Maturing a nanobody in the computer against an HxlR-type protein

The target is an HTH hxlR-type domain-containing protein from Lactobacillaceae, and the sequence shown may be only one domain of it. Proteins of this family are generally DNA-binding regulators of transcription.

Target sequence: MKKKRKGGTTMAFEPVDCWIDAGLDSLLGKWKIPVLIQLRATPVLRFSDLQRALPDVTKKMLTQTLRELAADDLVQRTVYPTVPPKVEYRLTAHGQELIPTLDALHAWGIQHRAHLQASGQRGAGAE

The surface of interest is mostly helical, with I37, Q38, R40, A41, D49, R52, A53, D103, H106 and I110 on helices. Loop residues T42, P43, L45 and R46 lie alongside, and K86 and E88 sit on strands. It is a mixed surface: small greasy patches lie between charged side chains, several of them positive. The binder is a nanobody, a single antibody domain that reaches its target mainly through three loops, CDR1, CDR2 and CDR3. Its residues are numbered straight along the chain, not by an antibody scheme.

Starting nanobody: EVQLVESGGGLVQAGGSLRLSCVASGITVSNRLLAWYRQPPGNERDWVATITSDLTFYADSVKGRFTVSRDNAKNTLYLQMNSLEPEDTATYYCWDYTLNIWGQGTLVTVSS

The predicted pose of the binder on its target:
Amino acid sequence: MKKKRKGGTTMAFEPVDCWIDAGLDSLLGKWKIPVLIQLRATPVLRFSDLQRALPDVTKKMLTQTLRELAADDLVQRTVYPTVPPKVEYRLTAHGQELIPTLDALHAWGIQHRAHLQASGQRGAGAE
Amino acid sequence: EVQLVESGGGLVQAGGSLRLSCVASGITVSNRLLAWYRQPPGNERDWVATITSDLTFYADSVKGRFTVSRDNAKNTLYLQMNSLEPEDTATYYCWDYTLNIWGQGTLVTVSS
Repeated sequence: MKKKRKGGTTMAFEPVDCWIDAGLDSLLGKWKIPVLIQLRATPVLRFSDLQRALPDVTKKMLTQTLRELAADDLVQRTVYPTVPPKVEYRLTAHGQELIPTLDALHAWGIQHRAHLQASGQRGAGAE
Repeated sequence: EVQLVESGGGLVQAGGSLRLSCVASGITVSNRLLAWYRQPPGNERDWVATITSDLTFYADSVKGRFTVSRDNAKNTLYLQMNSLEPEDTATYYCWDYTLNIWGQGTLVTVSS
């Protein structure tokens, strides 16, 4: 016996796929976007460079953030066999593909902040 | 309209120095994320240096020899290049992170 969906098997309506939540899962976290922005602006950084660029991040939070970004294939960690070992962080090829999306959000964010300041909205003036 | 215009390139002997300038119009350079990149002949564009609000970062190949700075009064980003080597031969570009805008480039040739 053939199971019918509402509207029949040839006319089933599927929900609109929304993958924004999947993308946001990879970016949610206080430090993920800040780390990605630093690597966008400076293509190769060491752990200490990231600490200097993000002075409010703790070592524990930065370590966890980098691990999560690596798990999502957005950031790669490379160990060079020098004495002492040199450890560098870069965006992956997949992470590079994210950059136009972040650039678009950044551009809109600038216009949005300017809009709020021009309209007198309290949050825009406070920064 | 926003523009970045590089200048100061030229022919220099190994061991010499040059200062590159990147004059901005349509934006101010103060507190912006700005960078220098270079493209050696026949190669891809390589990162050289980044300046943020109060921090600078350098590629290992130029660290200690190159200094990035800005002059807010002249709305200009600088790259001071010392102890130049033939491997530094490239077209040098300035880049604005915020708008993703590049200058036209200025050619630096380092002869041995």

Every structure and every verdict on binding below was computed; none was measured in a laboratory. Each mutant was built on the current lead, the best design so far, and replaced it only if it was predicted to be better. At the outset the model could not place the starting nanobody on the target with confidence, so its contacts were unknown.

The first mutant was F57A, in CDR2. The predicted effect was negative, and the starting design stayed the current lead. Alanine removes a large aromatic ring, which may have cost greasy contact. With no reliable pose before or after the swap, though, the contacts could not confirm this.

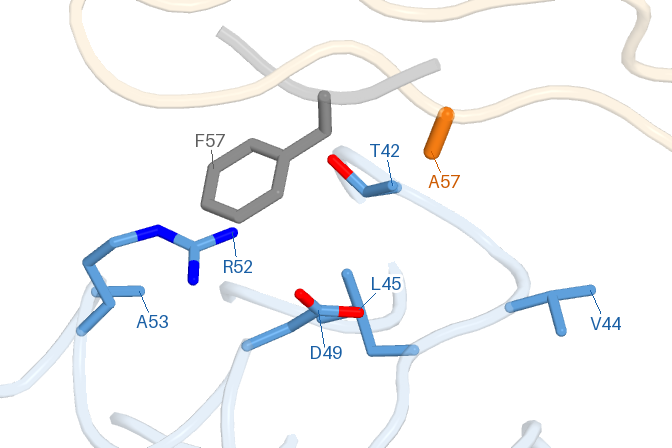
Close-up of F57A near target residues T42, L45, D49 and R52, with the old side chain gray, the new one orange and the target blue. These views use one predicted model apiece and draw its polar contacts as dashes; a bond that most other predictions lack is treated as absent in the text.

Next came T56A, one position earlier in the same loop. The modelled interaction was essentially unchanged, so the current lead stayed as it was. Alanine lacks threonine's hydroxyl, and the predictions gave no sign that this mattered. Again there was no dependable pose from which to say why.

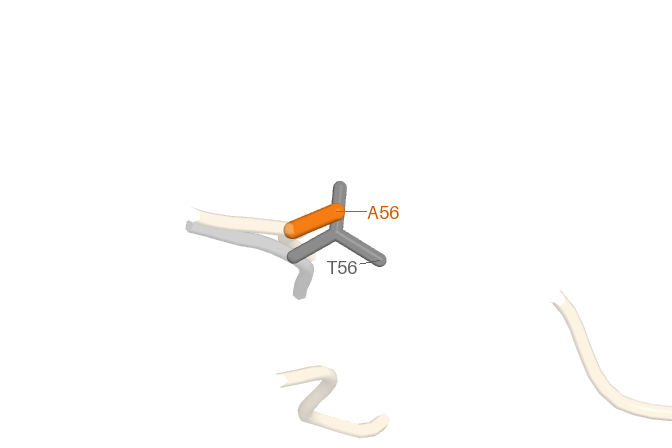
Close-up of T56A, with no target residue close enough to be drawn.

The L99Y mutant changed a greasy CDR3 residue to an aromatic one. This swap was computed to be favorable, and L99Y became the current lead. The model now placed the nanobody with confidence, with binder Y99 resting against target I110. Tyrosine's broad ring probably offered that isoleucine more surface than leucine could, although the old contacts were not known well enough for a direct comparison.

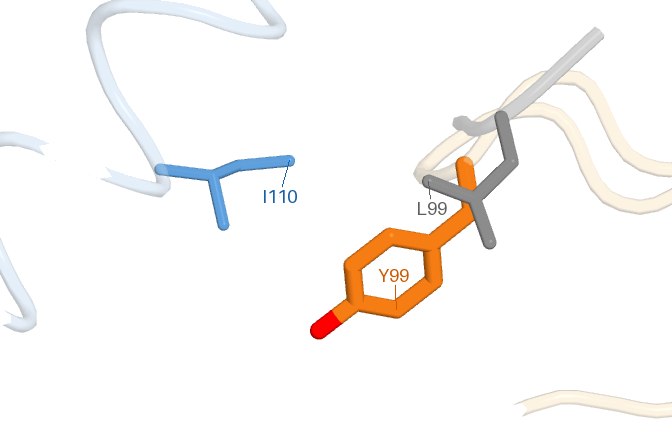
Close-up of L99Y beside target residue I110.

W95L, at the start of CDR3, was tried on that lead. The modelled interaction became much weaker, and the current lead was kept. W95 had been lying against target residues R40 and A41, and with leucine there the confident pose disappeared. Leucine is greasy too, so the likely loss was tryptophan's size and its flat aromatic surface, which can cover both an alanine and the long side chain of an arginine.

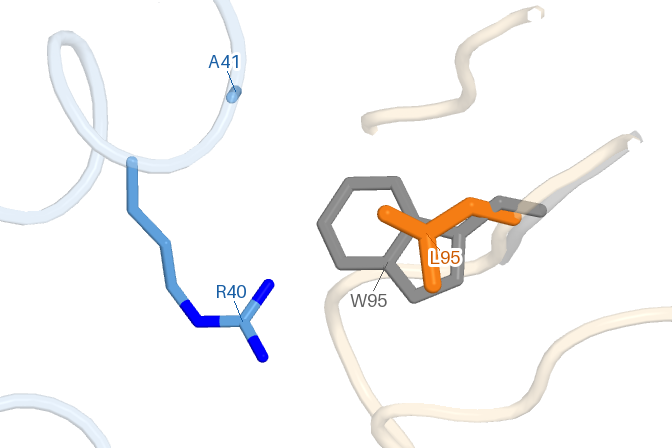
Close-up of W95L near target residues R40 and A41.

L55S/F57N altered two CDR2 residues together. The predicted effect was negative, so neither swap was carried forward. In the lead, L55 touched R52 and A53 of the target, while F57 covered T42, L45 and D49. The mutant had no reliable pose. Serine and asparagine are smaller or more polar than the residues they replaced and probably filled the greasy parts of this surface poorly, but the pair cannot show which swap did more harm.

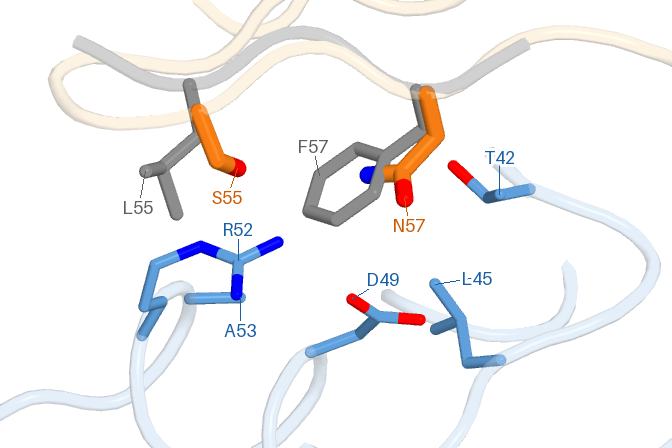
Close-up of L55S/F57N near target residues T42, L45, D49, R52 and A53.

F57E tested position 57 by itself. It was computed to be unfavorable, and the current lead remained. The phenylalanine's contacts with T42, L45 and D49 could no longer be modelled with confidence. A plausible reason is charge: glutamate is negative, and it would have stood near the negative D49 and the greasy L45.

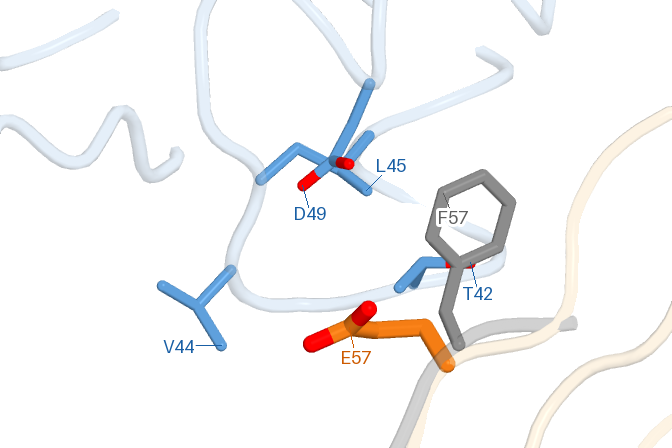
Close-up of F57E near target residues T42, L45 and D49.

T98D put an acidic residue into CDR3. The modelled interaction got stronger, and the current lead now carried T98D as well as L99Y. Before the swap, the nanobody's backbone at position 98 hydrogen-bonded to target H106, and the threonine side chain touched I110. Afterwards the backbone bond remained and the aspartate side chain added its own hydrogen bond to H106, while the contact with I110 was gone. The gain probably came from pairing an acidic group with a polar histidine, which seems to have outweighed the lost greasy contact.

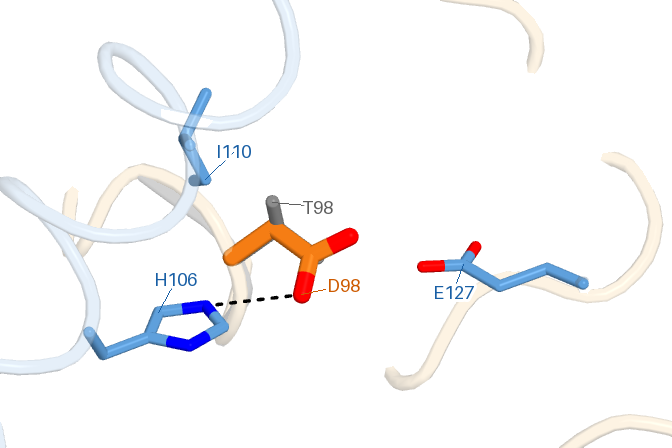
Close-up of T98D near target residues H106 and I110.

D98G/N100K changed that new aspartate and a nearby CDR3 asparagine at once. The predicted effect was strongly negative, and the lead was unchanged. D98 had been bonded to H106, and N100 had hydrogen-bonded to R40 and D103; the double mutant had no confident pose. Glycine has no side chain with which to replace the aspartate's bond, which may be part of the answer. The share belonging to N100K cannot be separated.

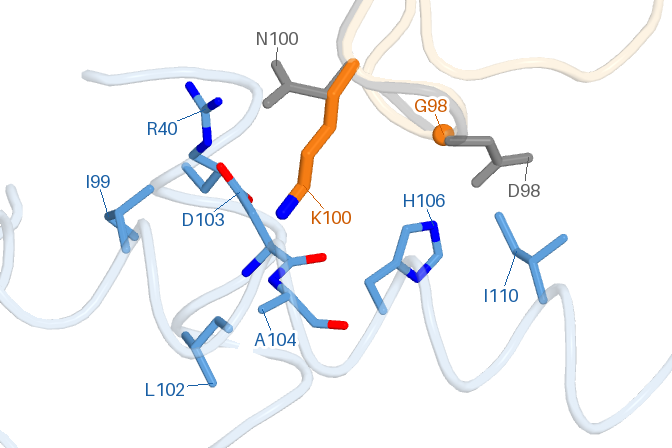
Close-up of D98G/N100K, laid onto the earlier design's pose, near target residues R40, D103 and H106.

Y97M replaced an aromatic residue in the middle of CDR3 with a flexible, greasy one. In this lead it was computed to be unfavorable, and Y97 stayed. The tyrosine had touched I37, R40 and H106 of the target, whereas methionine kept only H106. The whole nanobody also shifted, losing the salt bridge between its D60 and target K86. The same shift relieved two unfavorable pairings of like charge, D60 with E88 and K63 with R46. Overall, the thinner set of contacts fits the weaker prediction, but the contacts cannot say whether methionine itself or the shift was to blame.

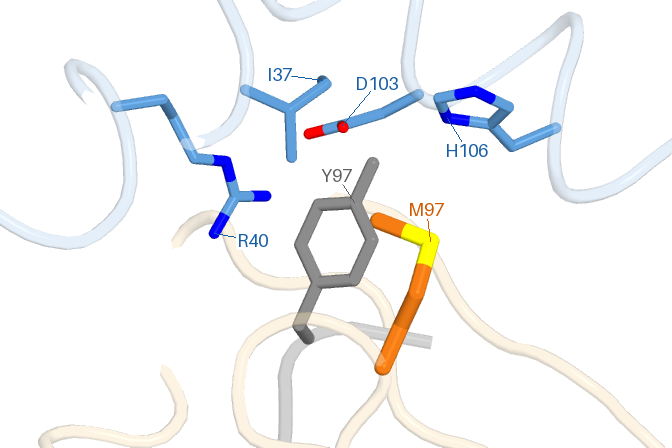
Close-up of Y97M near target residues I37, R40 and H106.

F57Y/Y97S touched two loops, CDR2 and CDR3. The modelled interaction became much weaker, and neither swap was kept. Both positions lost their confident contacts: those of F57 with T42, L45 and D49, and those of Y97 with I37, R40 and H106. Serine is far too small to replace a tyrosine ring, which may explain part of the drop. What the added hydroxyl at position 57 contributed remains unknown.

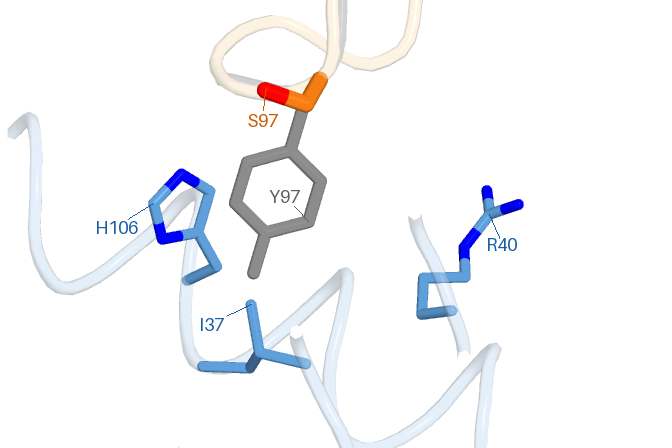
Close-up of the Y97S part of F57Y/Y97S, laid onto the earlier design's pose, near target residues I37, R40 and H106.

L55Y returned to CDR2 with a single swap. The predicted effect was negative, and L55 was retained. Both the leucine and the tyrosine rested against target R52, so the listed contacts do not explain the result.

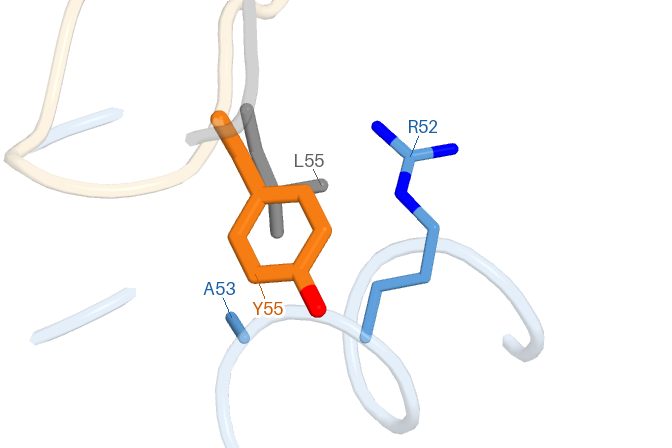
Close-up of L55Y near target residues R52 and A53.

L55M/Y99R paired a mild change in CDR2 with a drastic one in CDR3. Together they were computed to be unfavorable, and the lead stood. M55 still touched R52, but R99 found no steady partner where Y99 had rested on I110. The pose shifted too, costing a hydrogen bond between the binder's T50 and target T42, while K63 moved away from the like-charged R46. A charged arginine is a poor match for a greasy isoleucine, which may have contributed, though the two swaps were not tested apart.

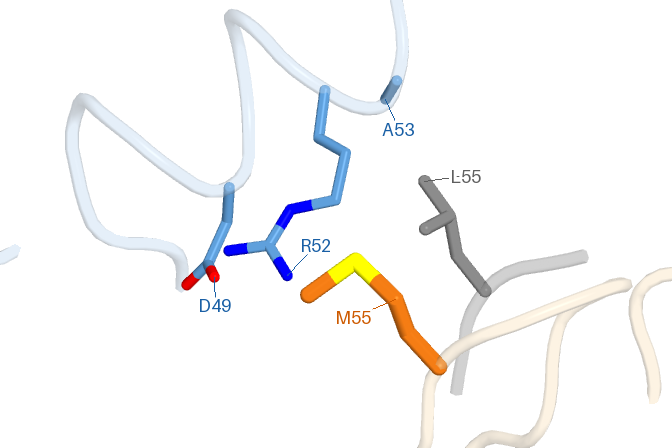
Close-up of the L55M part of L55M/Y99R near target residues D49, R52 and A53.

L33Y/Y97M joined a CDR1 swap to the methionine seen earlier. The predicted effect was strongly positive, and both swaps entered the current lead. L33 had touched only A41; Y33 kept that contact, added Q38 and hydrogen-bonded to Q38. M97 now reached I37, R40 and A41, unlike in the earlier mutant. T50 gave up its hydrogen bond to T42 and settled against A41. Tyrosine's mix of ring and hydroxyl suits a site where an alanine lies beside a glutamine. Since Y97M alone had been unfavorable in the previous lead, its benefit here may depend on Y33, but L33Y was never tried alone.

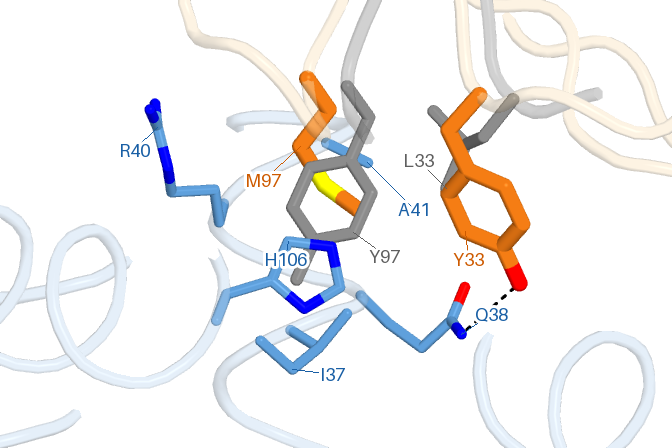
Close-up of L33Y/Y97M near target residues I37, Q38, R40 and A41.

Y33F then removed just the hydroxyl from the new tyrosine. The modelled interaction became much weaker, and Y33 stayed in the lead. F33 no longer touched Q38 or A41 and was instead modelled against D103, H106, A107 and I110, a different part of the target. Phenylalanine cannot make the side-chain hydrogen bond to Q38, and that missing bond is the likeliest reason the earlier arrangement was lost.

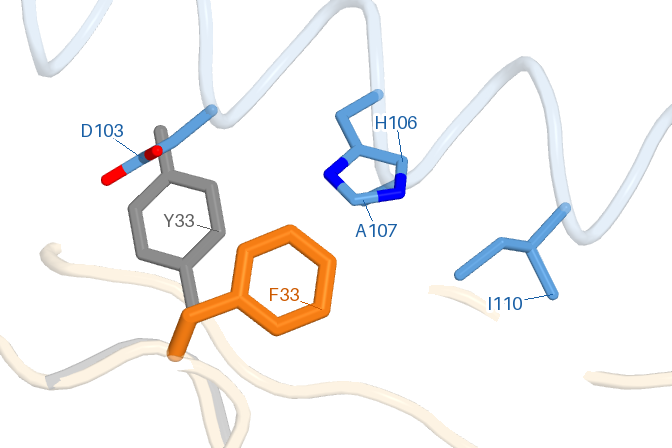
Close-up of Y33F, with the old binder laid onto the new pose, near target residues D103, H106, A107 and I110.

T50A/F57Y changed two CDR2 residues. It was computed to be strongly unfavorable, and the lead kept both originals. The T50 side chain had hydrogen-bonded to the backbone of A41 and touched that residue, while F57 had covered T42, L45 and D49. No confident pose survived. Alanine cannot make the hydrogen bond that threonine made, a probable part of the loss, but F57Y changed at the same time and the two effects remain tangled.

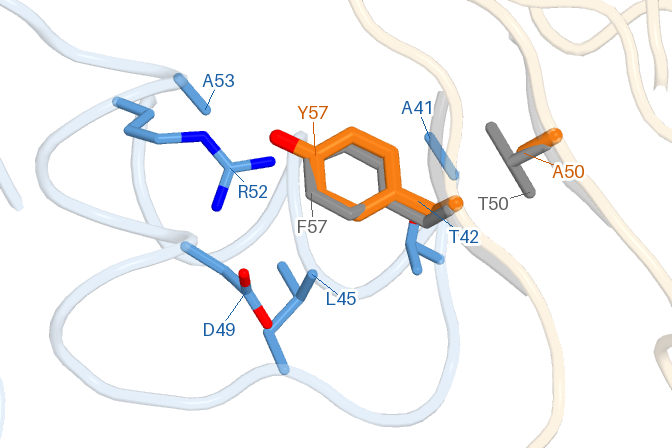
Close-up of T50A/F57Y, laid onto the earlier design's pose, near target residues A41, T42, L45 and D49.

Y33L/D98G restored the original leucine in CDR1 and removed the CDR3 aspartate. The predicted effect was strongly negative, so the lead did not change. Y33's hydrogen bond to Q38 and D98's hydrogen bond to H106 both vanished along with the confident pose. Neither leucine nor glycine has a polar side chain to replace them, which fits the result without dividing the blame.

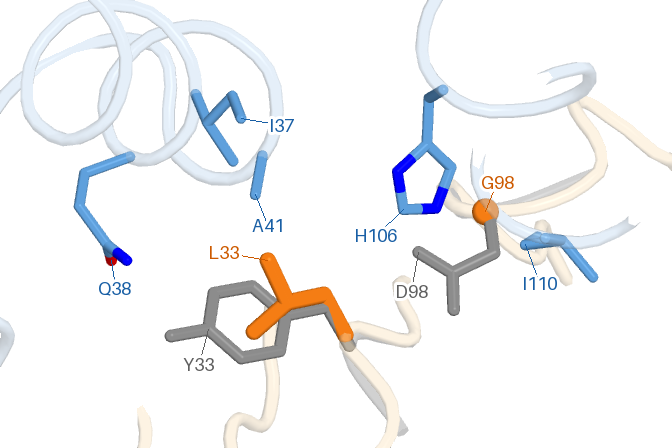
Close-up of Y33L/D98G near target residues Q38, A41 and H106.

L55R placed a positive charge in CDR2. The modelled interaction became much weaker, and L55 was kept. The leucine had rested on R52 and A53, and the arginine had no dependable contact. Repulsion between like charges, with R55 facing target R52, is a reasonable explanation.

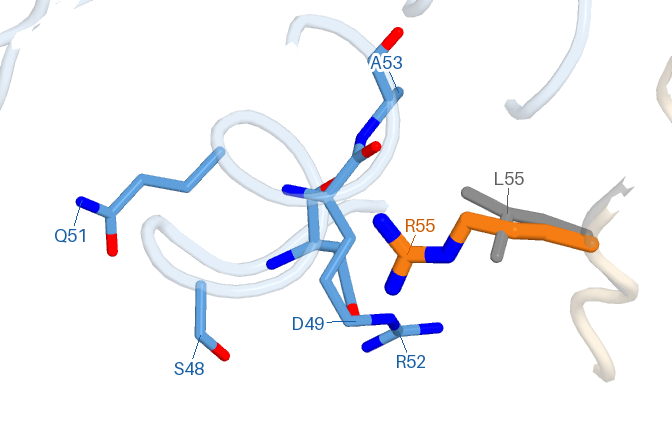
Close-up of L55R, laid onto the earlier design's pose, near target residues D49, R52 and A53.

T52Q lengthened a polar CDR2 side chain that had made only slight contact with Q38. Its predicted effect was neutral, and the lead was left as it was. Q52 did gain a hydrogen bond to Q38, and T50 regained one to T42. Against that, T50 lost its contact with A41, and Y33 moved its packing from Q38 to I37. These exchanges may simply have balanced out.

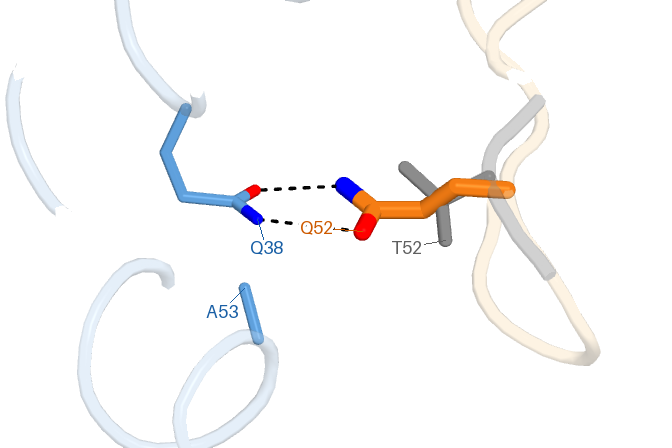
Close-up of T52Q near target residues Q38 and A53.

With all the mutants described, the best design was the one carrying L33Y, Y97M, T98D and L99Y. It was predicted to be far better than the starting nanobody, and its pose was modelled with confidence.

Best design: EVQLVESGGGLVQAGGSLRLSCVASGITVSNRYLAWYRQPPGNERDWVATITSDLTFYADSVKGRFTVSRDNAKNTLYLQMNSLEPEDTATYYCWDMDYNIWGQGTLVTVSS

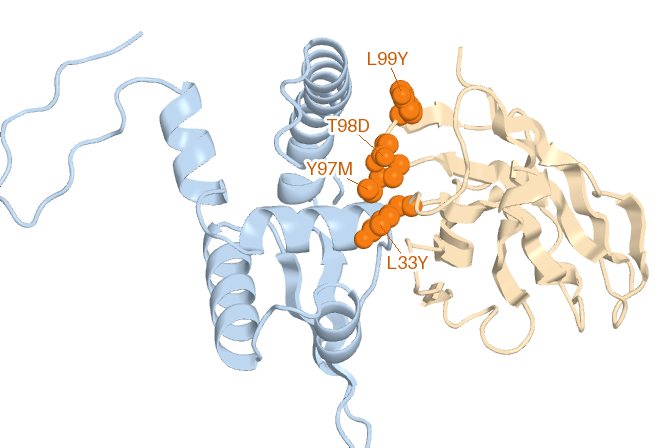
The whole modelled complex, with the target pale blue, the binder pale orange and the side chains changed from the start shown as orange spheres.

What this target wants, as far as the predictions show, is a greasy and aromatic binder surface with a few well-placed polar groups. In CDR1, they favor tyrosine at 33, where its ring meets A41 and its hydroxyl appears to matter for Q38. In CDR2, they favor leucine at 55 against R52 and A53, and phenylalanine at 57 over T42, L45 and D49. Alanine and glutamate each did worse at 57 on their own; tyrosine and asparagine were tried there only in pairs. Threonine at 50 bonds to the backbone of A41, but its importance was tested only alongside another swap. Positions 52 and 56 looked tolerant, the latter judged before any confident pose existed.

In CDR3, the predictions favor tryptophan at 95 against R40 and A41, and aspartate at 98 to bond with H106. Methionine at 97 looked useful only in the company of Y33. Tyrosine at 99 helped when it arrived, though it has no listed contact in the best design, so its role there is unclear. N100 still hydrogen-bonds to R40, but was challenged only in a pair. Outside the loops, W47 covers T42 and P43, and D60 forms a salt bridge with K86 despite the nearby E88; neither was varied.

The predictions advise against a positive charge at 55, near R52, and a negative one at 57, near D49. They also disfavor trimming the tryptophan at 95 or removing the hydroxyl at 33. Glycine at 98 appeared only in weaker pairs, so caution there is sensible but not proven.